# Designing a minibinder against ribosomal protein bL21

This site poses a problem of mixed chemistry: its strands and loops place nonpolar side chains among charged and polar groups. A binder has to cover the former while offering partners to any of the latter that it shields from water. The target is bL21, a protein of the bacterial large ribosomal subunit, and the binder is a helical protein of 64 residues.

Target sequence: MEFAVIKTGGKQYKVSVGDSVNIEKMRGEFKEGDKITFDKVLLVDNGKDTTTIGTPYIDGAKVEAVLEKIGRAKKVIVIKYKQKSRYFKKNGHRQPFFKVKIAAIV

Starting binder sequence: EEKFRRVFRRILDSPNLSPKERRIVEEMEAAPPDEEQAREWFDLLLLIVDDRSARYLIRRFAAQ

In silico complex, binder last:
Amino acid sequence: MEFAVIKTGGKQYKVSVGDSVNIEKMRGEFKEGDKITFDKVLLVDNGKDTTTIGTPYIDGAKVEAVLEKIGRAKKVIVIKYKQKSRYFKKNGHRQPFFKVKIAAIV
Amino acid sequence: EEKFRRVFRRILDSPNLSPKERRIVEEMEAAPPDEEQAREWFDLLLLIVDDRSARYLIRRFAAQ
């Protein structure tokens, strides 16, 4: 019914209160149970007759969530031994993700 | 920016937009974006527009 669109990690996500959404890991130290606030909100729909769209973001709009799970995607290792680049220093890199539960659209 | 106004007009010609979807695209047409904002708005539209024909049109414009 009510929903918002947020941008985090270079991607957009359509979210409603009560949804569990997998997003790209955010920078910083996080633990399961932590509260996360998304302040880059592109659109809020109140589920009735009002939709607000940002240019690019809606000032003062926030989406609050709780970090449910920290996971990792399958490792990508194909380049770690063939390059003199920074890839060697990141040879164990995997695509981490956060699973977040949407608590509020404010 | 002028080209994005025409693009949003084309999306509005779709017969299957809901009243809410139509209102959103009308706001976009009225205040047409620059190139960077347009990419954000096309991705946004692909998240909220349900009609397959309209989504196809949006994807085509987003790929340009």

All structures and binding outcomes here are computed, and none has been measured.

In the starting model, the binder's helix 2 lies against target Asp45, Thr51 and Ile53, while helix 3 meets a surface that includes target Phe3, Val5, Lys7, Gln12 and Leu43. Each candidate makes substitutions in the binder and is compared with the running best, initially the starting design.

## 1. Trp41Tyr

Trp41Tyr, in helix 3, leaves predicted binding about the same. The tryptophan rests against target Ile53, whereas the tyrosine hydrogen-bonds to the backbone of target Gly54. Binder Glu40 also gains contact with target Pro56. The gains may simply offset the lost nonpolar contact, and Trp41 stays.

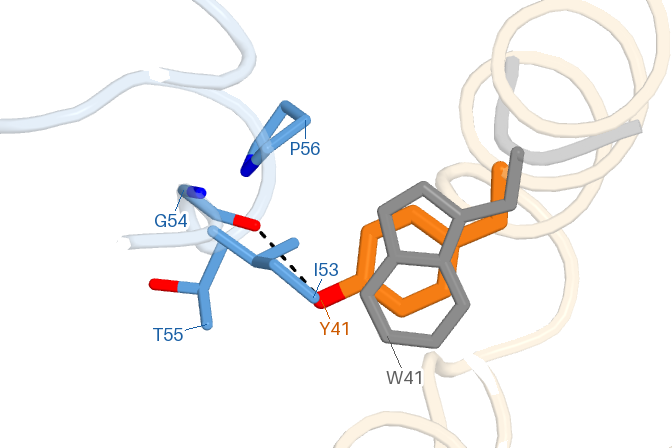
Trp41Tyr beside target Ile53, Gly54 and Pro56, with the old side chain in gray, the new one in orange and target residues in blue. Here and below, any dashes link polar atoms that lie close in one sampled model; a bond that most other predictions lack is treated as absent in the text.

## 2. Leu47Asp

With Leu47Asp, predicted binding is far weaker. The helix 3 leucine lies against target Val5, Gln12 and Tyr13, but the aspartate version cannot be placed reliably on the target. A short, charged side chain is probably a poor way to cover this partly nonpolar patch. The leucine is retained.

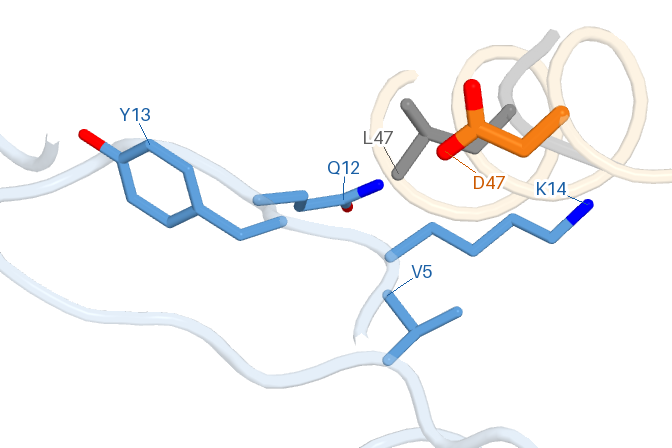
Leu47Asp with target Val5, Gln12, Tyr13 and Lys14.

## 3. Glu27Asp

Shortening a helix 2 side chain with Glu27Asp makes little difference to predicted binding. The glutamate only grazes target Thr51 and Ile53, and the aspartate grazes Thr51 alone, so neither acid seems to contribute much. Binder Leu47 also loses contact with target Val5. The running best is unchanged.

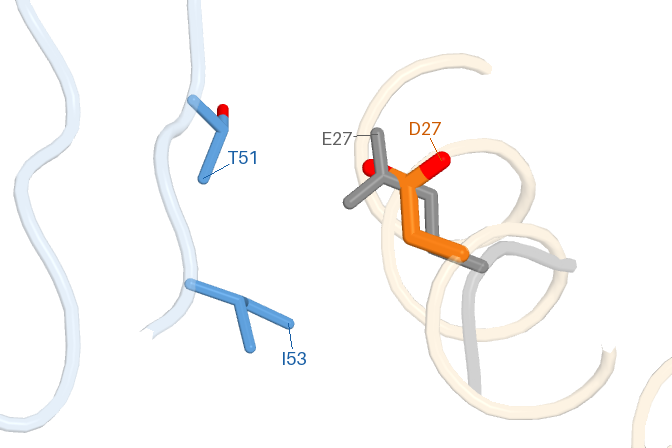
Glu27Asp near target Thr51 and Ile53.

## 4. Ile24Tyr and Glu40Lys

Together, Ile24Tyr and Glu40Lys make predicted binding much weaker. Beforehand, Ile24 in helix 2 touches target Thr51 and Ile53, while Glu40 in helix 3 forms a salt bridge with target Lys7 and hydrogen-bonds to target Gln12. Afterwards, no dependable bound arrangement emerges. The tyrosine could crowd the interface and the new lysine could repel Lys7, but their effects cannot be separated. Both are discarded.

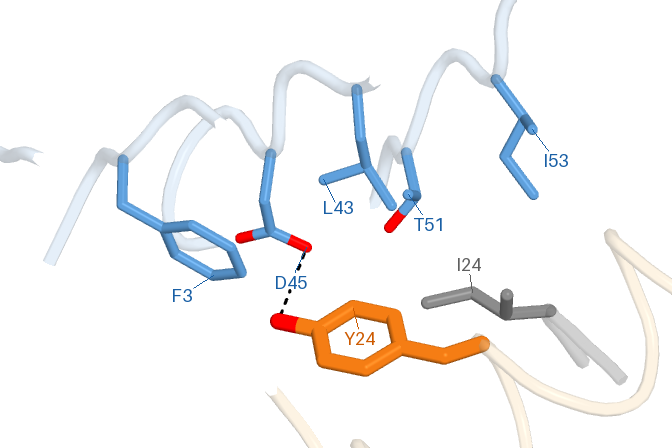
Ile24Tyr with target Phe3, Leu43, Asp45, Thr51 and Ile53.

## 5. Leu44Pro

Predicted binding is weaker with Leu44Pro. The leucine covers target Val5 and Leu43 and makes a backbone hydrogen bond to target Gln12. Proline touches target Val5, Gln12 and Leu42 but lacks that bond, and binder Glu40 loses its own bonds to Gln12. Having no backbone NH, proline may distort helix 3. A new salt bridge from binder Arg23 to target Asp45 does not rescue the candidate, which is dropped.

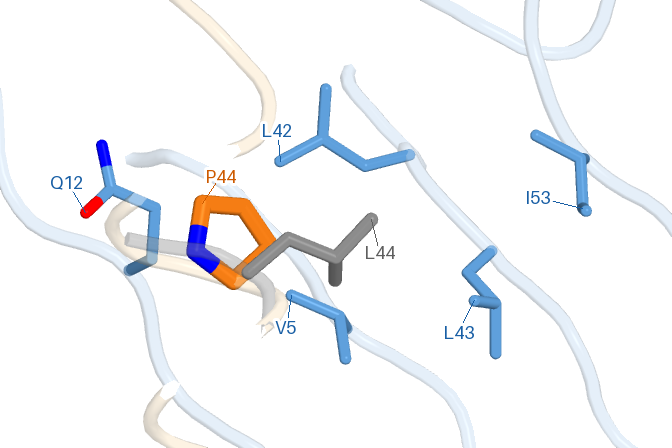
Leu44Pro among target Val5, Gln12, Leu42 and Leu43.

## 6. Leu47Ala

Leu47Ala gives far weaker predicted binding and is rejected. The leucine's contacts with target Val5, Gln12 and Tyr13 give way to a complex too uncertain to interpret. Alanine is uncharged and suits helices, so the likely problem is lost nonpolar bulk, a shortcoming it shares with aspartate.

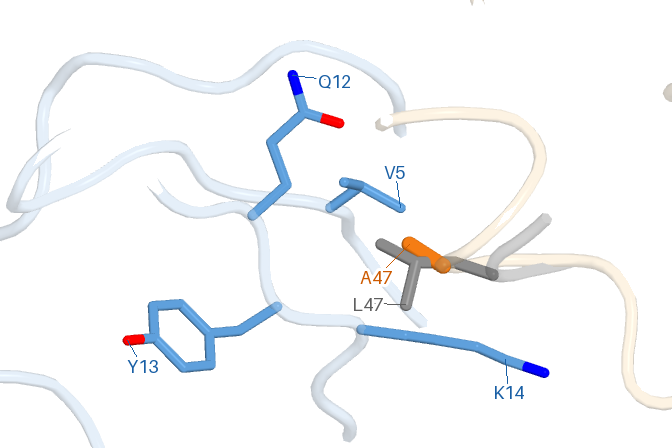
Leu47Ala with target Val5, Gln12, Tyr13 and Lys14.

## 7. Gln37Val

Predicted binding is stronger with Gln37Val, which becomes the running best. The helix 3 glutamine only brushes the target loop from Gly54 to Pro56, whereas valine settles against Thr55. Binder Glu40 gains contact with target Leu42 and Pro56, and binder Trp41 with Thr55, although binder Leu47 leaves target Val5. A compact nonpolar side chain may let the helix sit more snugly against the loop.

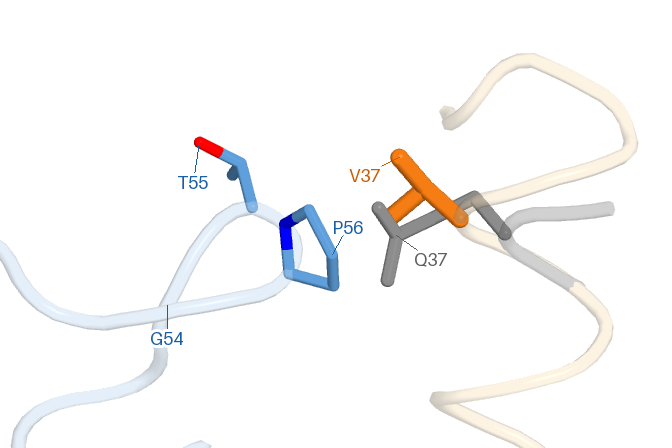
Gln37Val beside target Gly54, Thr55 and Pro56.

## 8. Glu27Gln

Glu27Gln makes predicted binding stronger and is carried forward. The glutamate in the running best touches target Ile53; glutamine keeps this contact and adds a hydrogen bond to the backbone of target Thr51. Its amide can donate to a carbonyl, which neither glutamate nor aspartate normally can, and this plausibly explains the gain. Nearby, binder Met28 gains contact with Ile53 as binder Ile24 loses it.

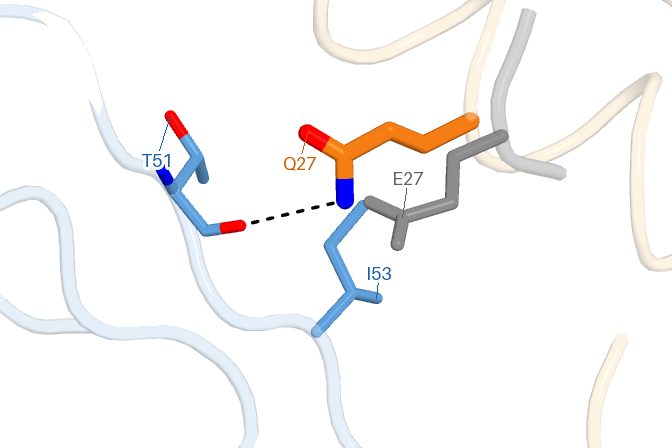
Glu27Gln beside target Thr51 and Ile53.

## 9. Glu40Gln

The same acid-to-amide exchange in helix 3, Glu40Gln, yields weaker predicted binding. Glutamine still touches target Leu42 and Pro56 and hydrogen-bonds to target Lys7 and Gln12, but the salt bridge to Lys7 is gone. So are the backbone bonds that binder positions 40 and 44 make to Gln12. The negative charge appears to matter here, and Glu40 stays.

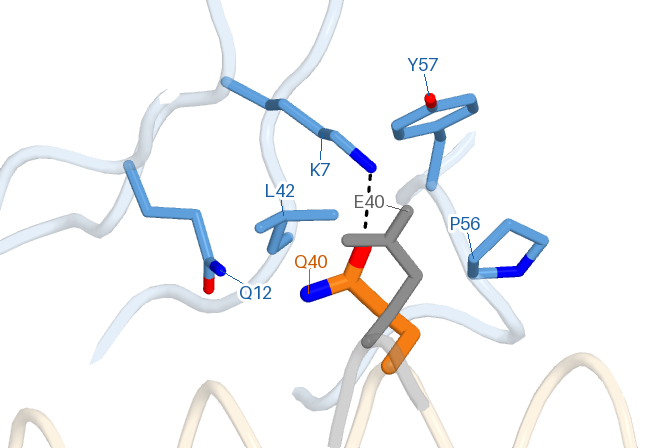
Glu40Gln with target Lys7, Gln12, Leu42 and Pro56.

## 10. Leu44Thr

Leu44Thr joins the running best with stronger predicted binding. Threonine gives up the leucine's contact with target Leu42, but keeps those with target Val5 and Leu43 and the backbone bond to target Gln12. It also adds a hydrogen bond to Gln12. A methyl beside a hydroxyl seems well matched to this boundary between nonpolar and polar surface. Binder Leu47 now reaches target Lys14, and binder Ile48 reaches Leu43.

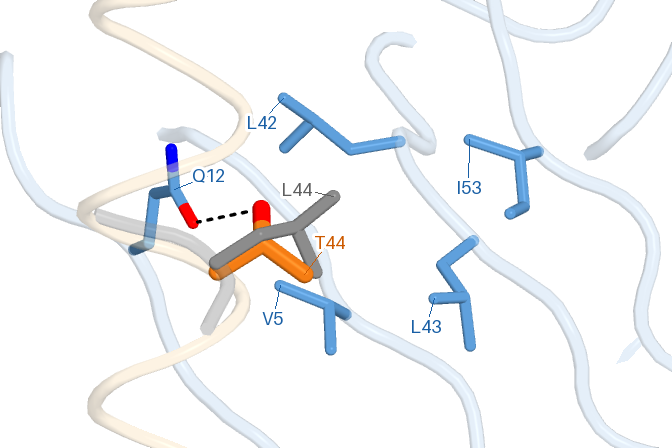
Leu44Thr among target Val5, Gln12, Leu42 and Leu43.

## 11. Arg52Ala

Predicted binding holds roughly level with Arg52Ala. Neither side chain at this helix 4 position has a lasting contact with the target, which fits the lack of effect. The substitution is not adopted.

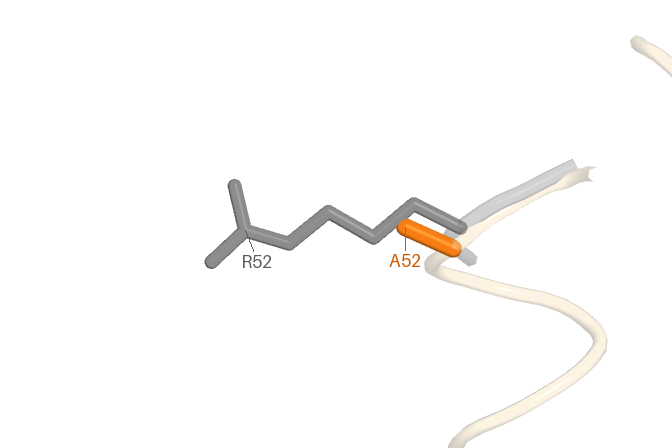
Arg52Ala, with no target residue near enough to draw.

## 12. Gln27Ser and Glu40Trp

Combining Gln27Ser with Glu40Trp leads to much weaker predicted binding. Serine loses the glutamine's bond to the target Thr51 backbone and scarcely reaches target Ile53. Tryptophan lies against target Lys7, Pro56 and Tyr57 and keeps the backbone bond to target Gln12, but lacks the glutamate's salt bridge and its other bond to Gln12. Either substitution could account for the decline, and neither is kept.

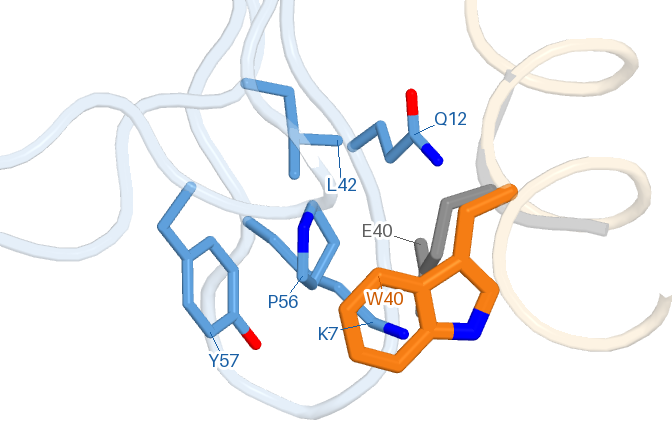
Glu40Trp with target Lys7, Gln12, Pro56 and Tyr57.

## 13. Pro33His

For Pro33His, predicted binding is weaker, so the proline remains. Neither residue makes a persistent contact with the target, leaving the result unexplained by the interface. Proline might help shape the binder loop between helices 2 and 3.

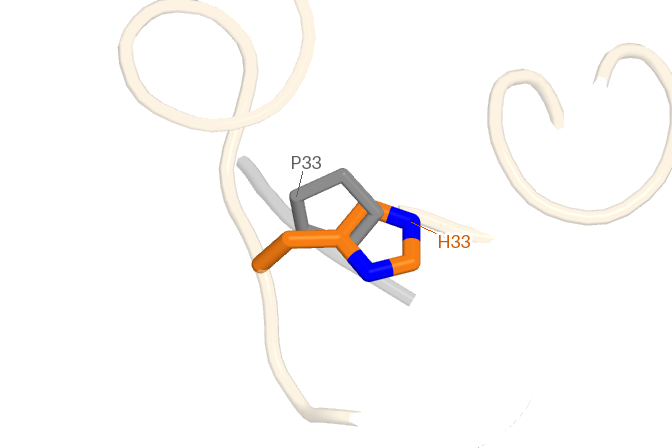
Pro33His, with no target residue within drawing range.

## 14. Thr44Gln

Thr44Gln results in weaker predicted binding. Glutamine retains contact with target Val5 and the backbone bond to target Gln12, but trades target Leu43 for Leu42 and loses the threonine's additional bond to Gln12. Binder Val37 and Trp41 also lose contact with target Pro56 and Thr55, respectively. Polarity alone seems insufficient without the threonine's short reach, and Thr44 is kept.

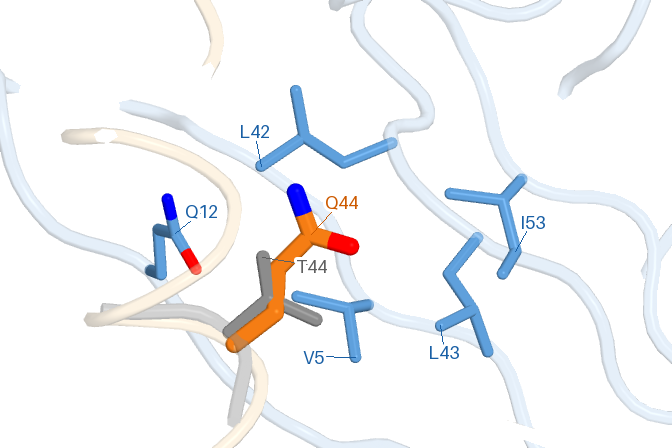
Thr44Gln among target Val5, Gln12, Leu42 and Leu43.

## 15. Asp13Arg

Reversing a charge in helix 1 with Asp13Arg leaves predicted binding essentially unchanged. Neither residue engages the target consistently. Binder Trp41 loses its contact with target Thr55 at no evident cost, and the running best stands.

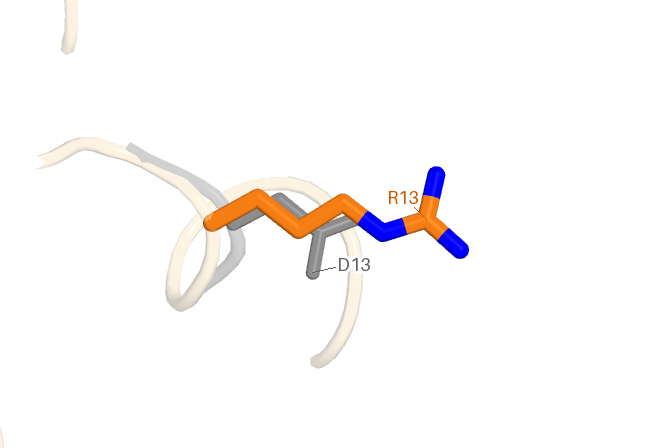
Asp13Arg, with no target residue close enough to show.

## 16. Leu47Met

Predicted binding is about as strong with Leu47Met as with the running best. Leucine at this stage touches target Gln12, Tyr13 and Lys14, while methionine touches target Val5 and Gln12. Set beside aspartate and alanine, this suggests that nonpolar bulk matters more than exact shape. Leu47 stays.

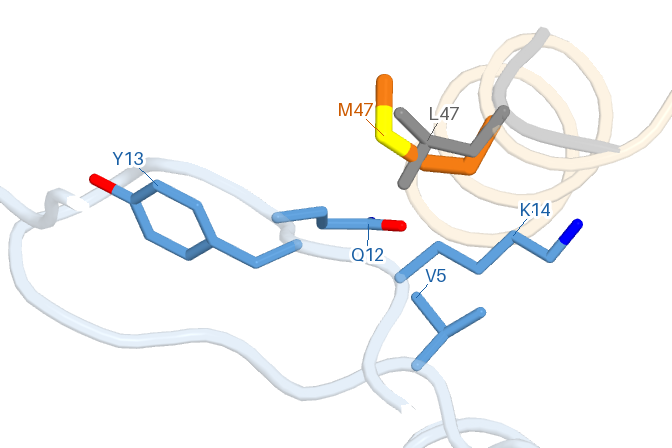
Leu47Met with target Val5, Gln12, Tyr13 and Lys14.

## 17. Arg5Ser and Ala30Asn

With Arg5Ser and Ala30Asn together, predicted binding is stronger, and both are carried forward. The positions lie in helices 1 and 2, and neither holds a steady contact with the target before or after. The contacts therefore offer no explanation, and neither substitution can be credited alone.

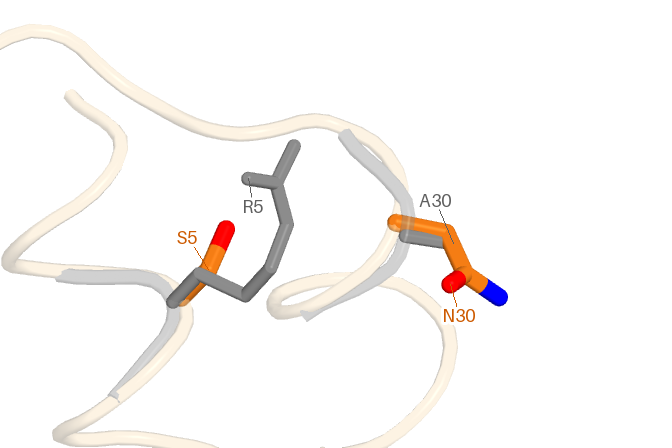
Arg5Ser and Ala30Asn, with no target residue near enough to draw.

## 18. Phe4Pro

Phe4Pro produces stronger predicted binding and enters the running best. Neither residue maintains contact with the target, so the interface does not explain the gain. Proline is generally easier to accommodate near the start of a helix, as here in helix 1, than midway along one.

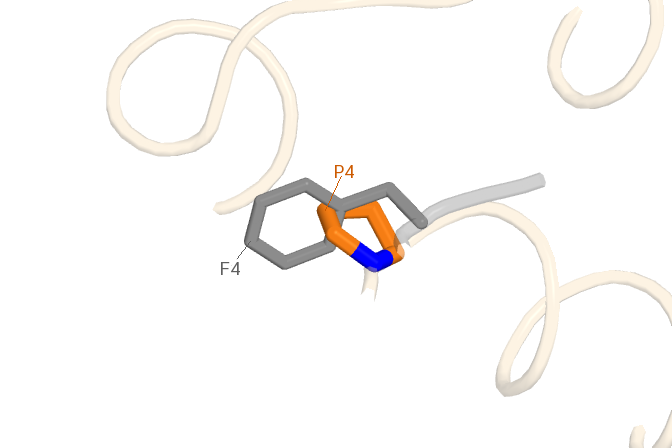
Phe4Pro, with no target residue within drawing range.

## 19. Ile48Tyr

Predicted binding is far weaker with Ile48Tyr, and the substitution is rejected. Tyrosine preserves the helix 3 isoleucine's contacts with target Phe3 and Leu43 and adds a hydrogen bond to target Thr51. However, binder Arg23 loses its own bond to Thr51 and its contact with target Asp49. Binder Lys20 no longer packs against target Asp45, though it gains a bond to the target Lys48 backbone. The larger ring may disturb the seating of helix 2, outweighing the new bonds.

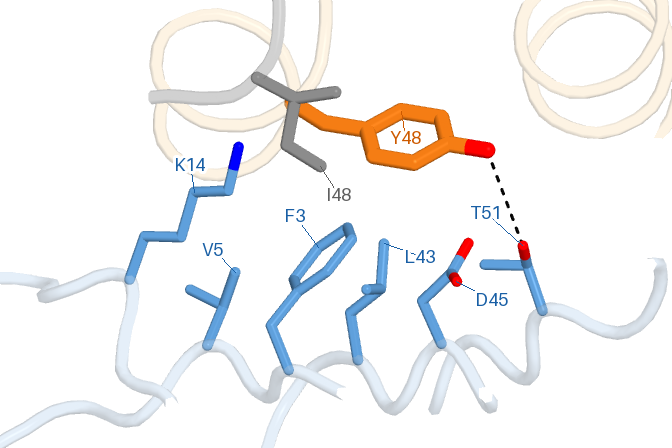
Ile48Tyr with target Phe3, Leu43, Asp45 and Thr51.

## The resulting design

The best design overall is candidate 18, which carries Phe4Pro, Arg5Ser, Glu27Gln, Ala30Asn, Gln37Val and Leu44Thr. Its predicted binding is far stronger than that of the starting design, and its interface is modelled with confidence.

Final binder sequence: EEKPSRVFRRILDSPNLSPKERRIVEQMENAPPDEEVAREWFDTLLLIVDDRSARYLIRRFAAQ

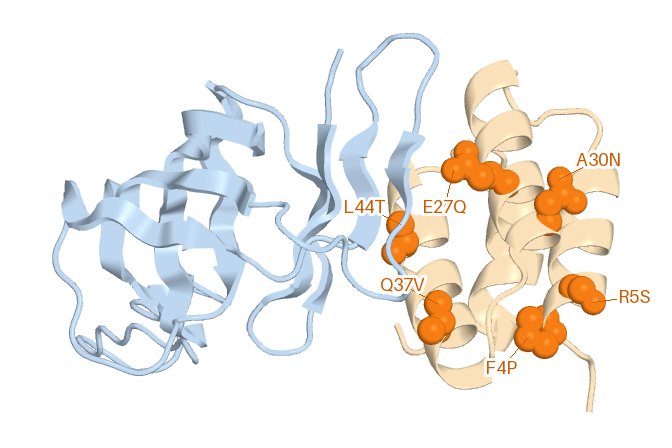
The whole final complex, with the target in pale blue, the binder in pale orange and side chains that differ from the start as orange spheres.

## What this target wants from a binder

On binder helix 3, the predictions favor a compact nonpolar residue at 37 against target Thr55 and Pro56, and glutamate at 40 to pair with target Lys7. Position 41 accepts tryptophan or tyrosine. Threonine at 44 covers target Val5 and Leu43 while bonding to Gln12. Position 47 suits leucine or methionine, and isoleucine at 48 fits against target Phe3 and Leu43.

On helix 2, they favor glutamine at 27, which bonds to the target Thr51 backbone. Binder Lys20 pairs with target Asp45, Arg23 and Ile24 meet target Thr51, and Met28 covers target Ile53, although none of these four is varied alone.

The predictions argue against neutralizing Glu40, placing proline or glutamine at 44, shrinking 47 to alanine or aspartate, and enlarging 48 to tyrosine. Away from the interface, they favor proline at 4 and 33 and the pairing of Ser5 with Asn30, for reasons the contacts do not reveal.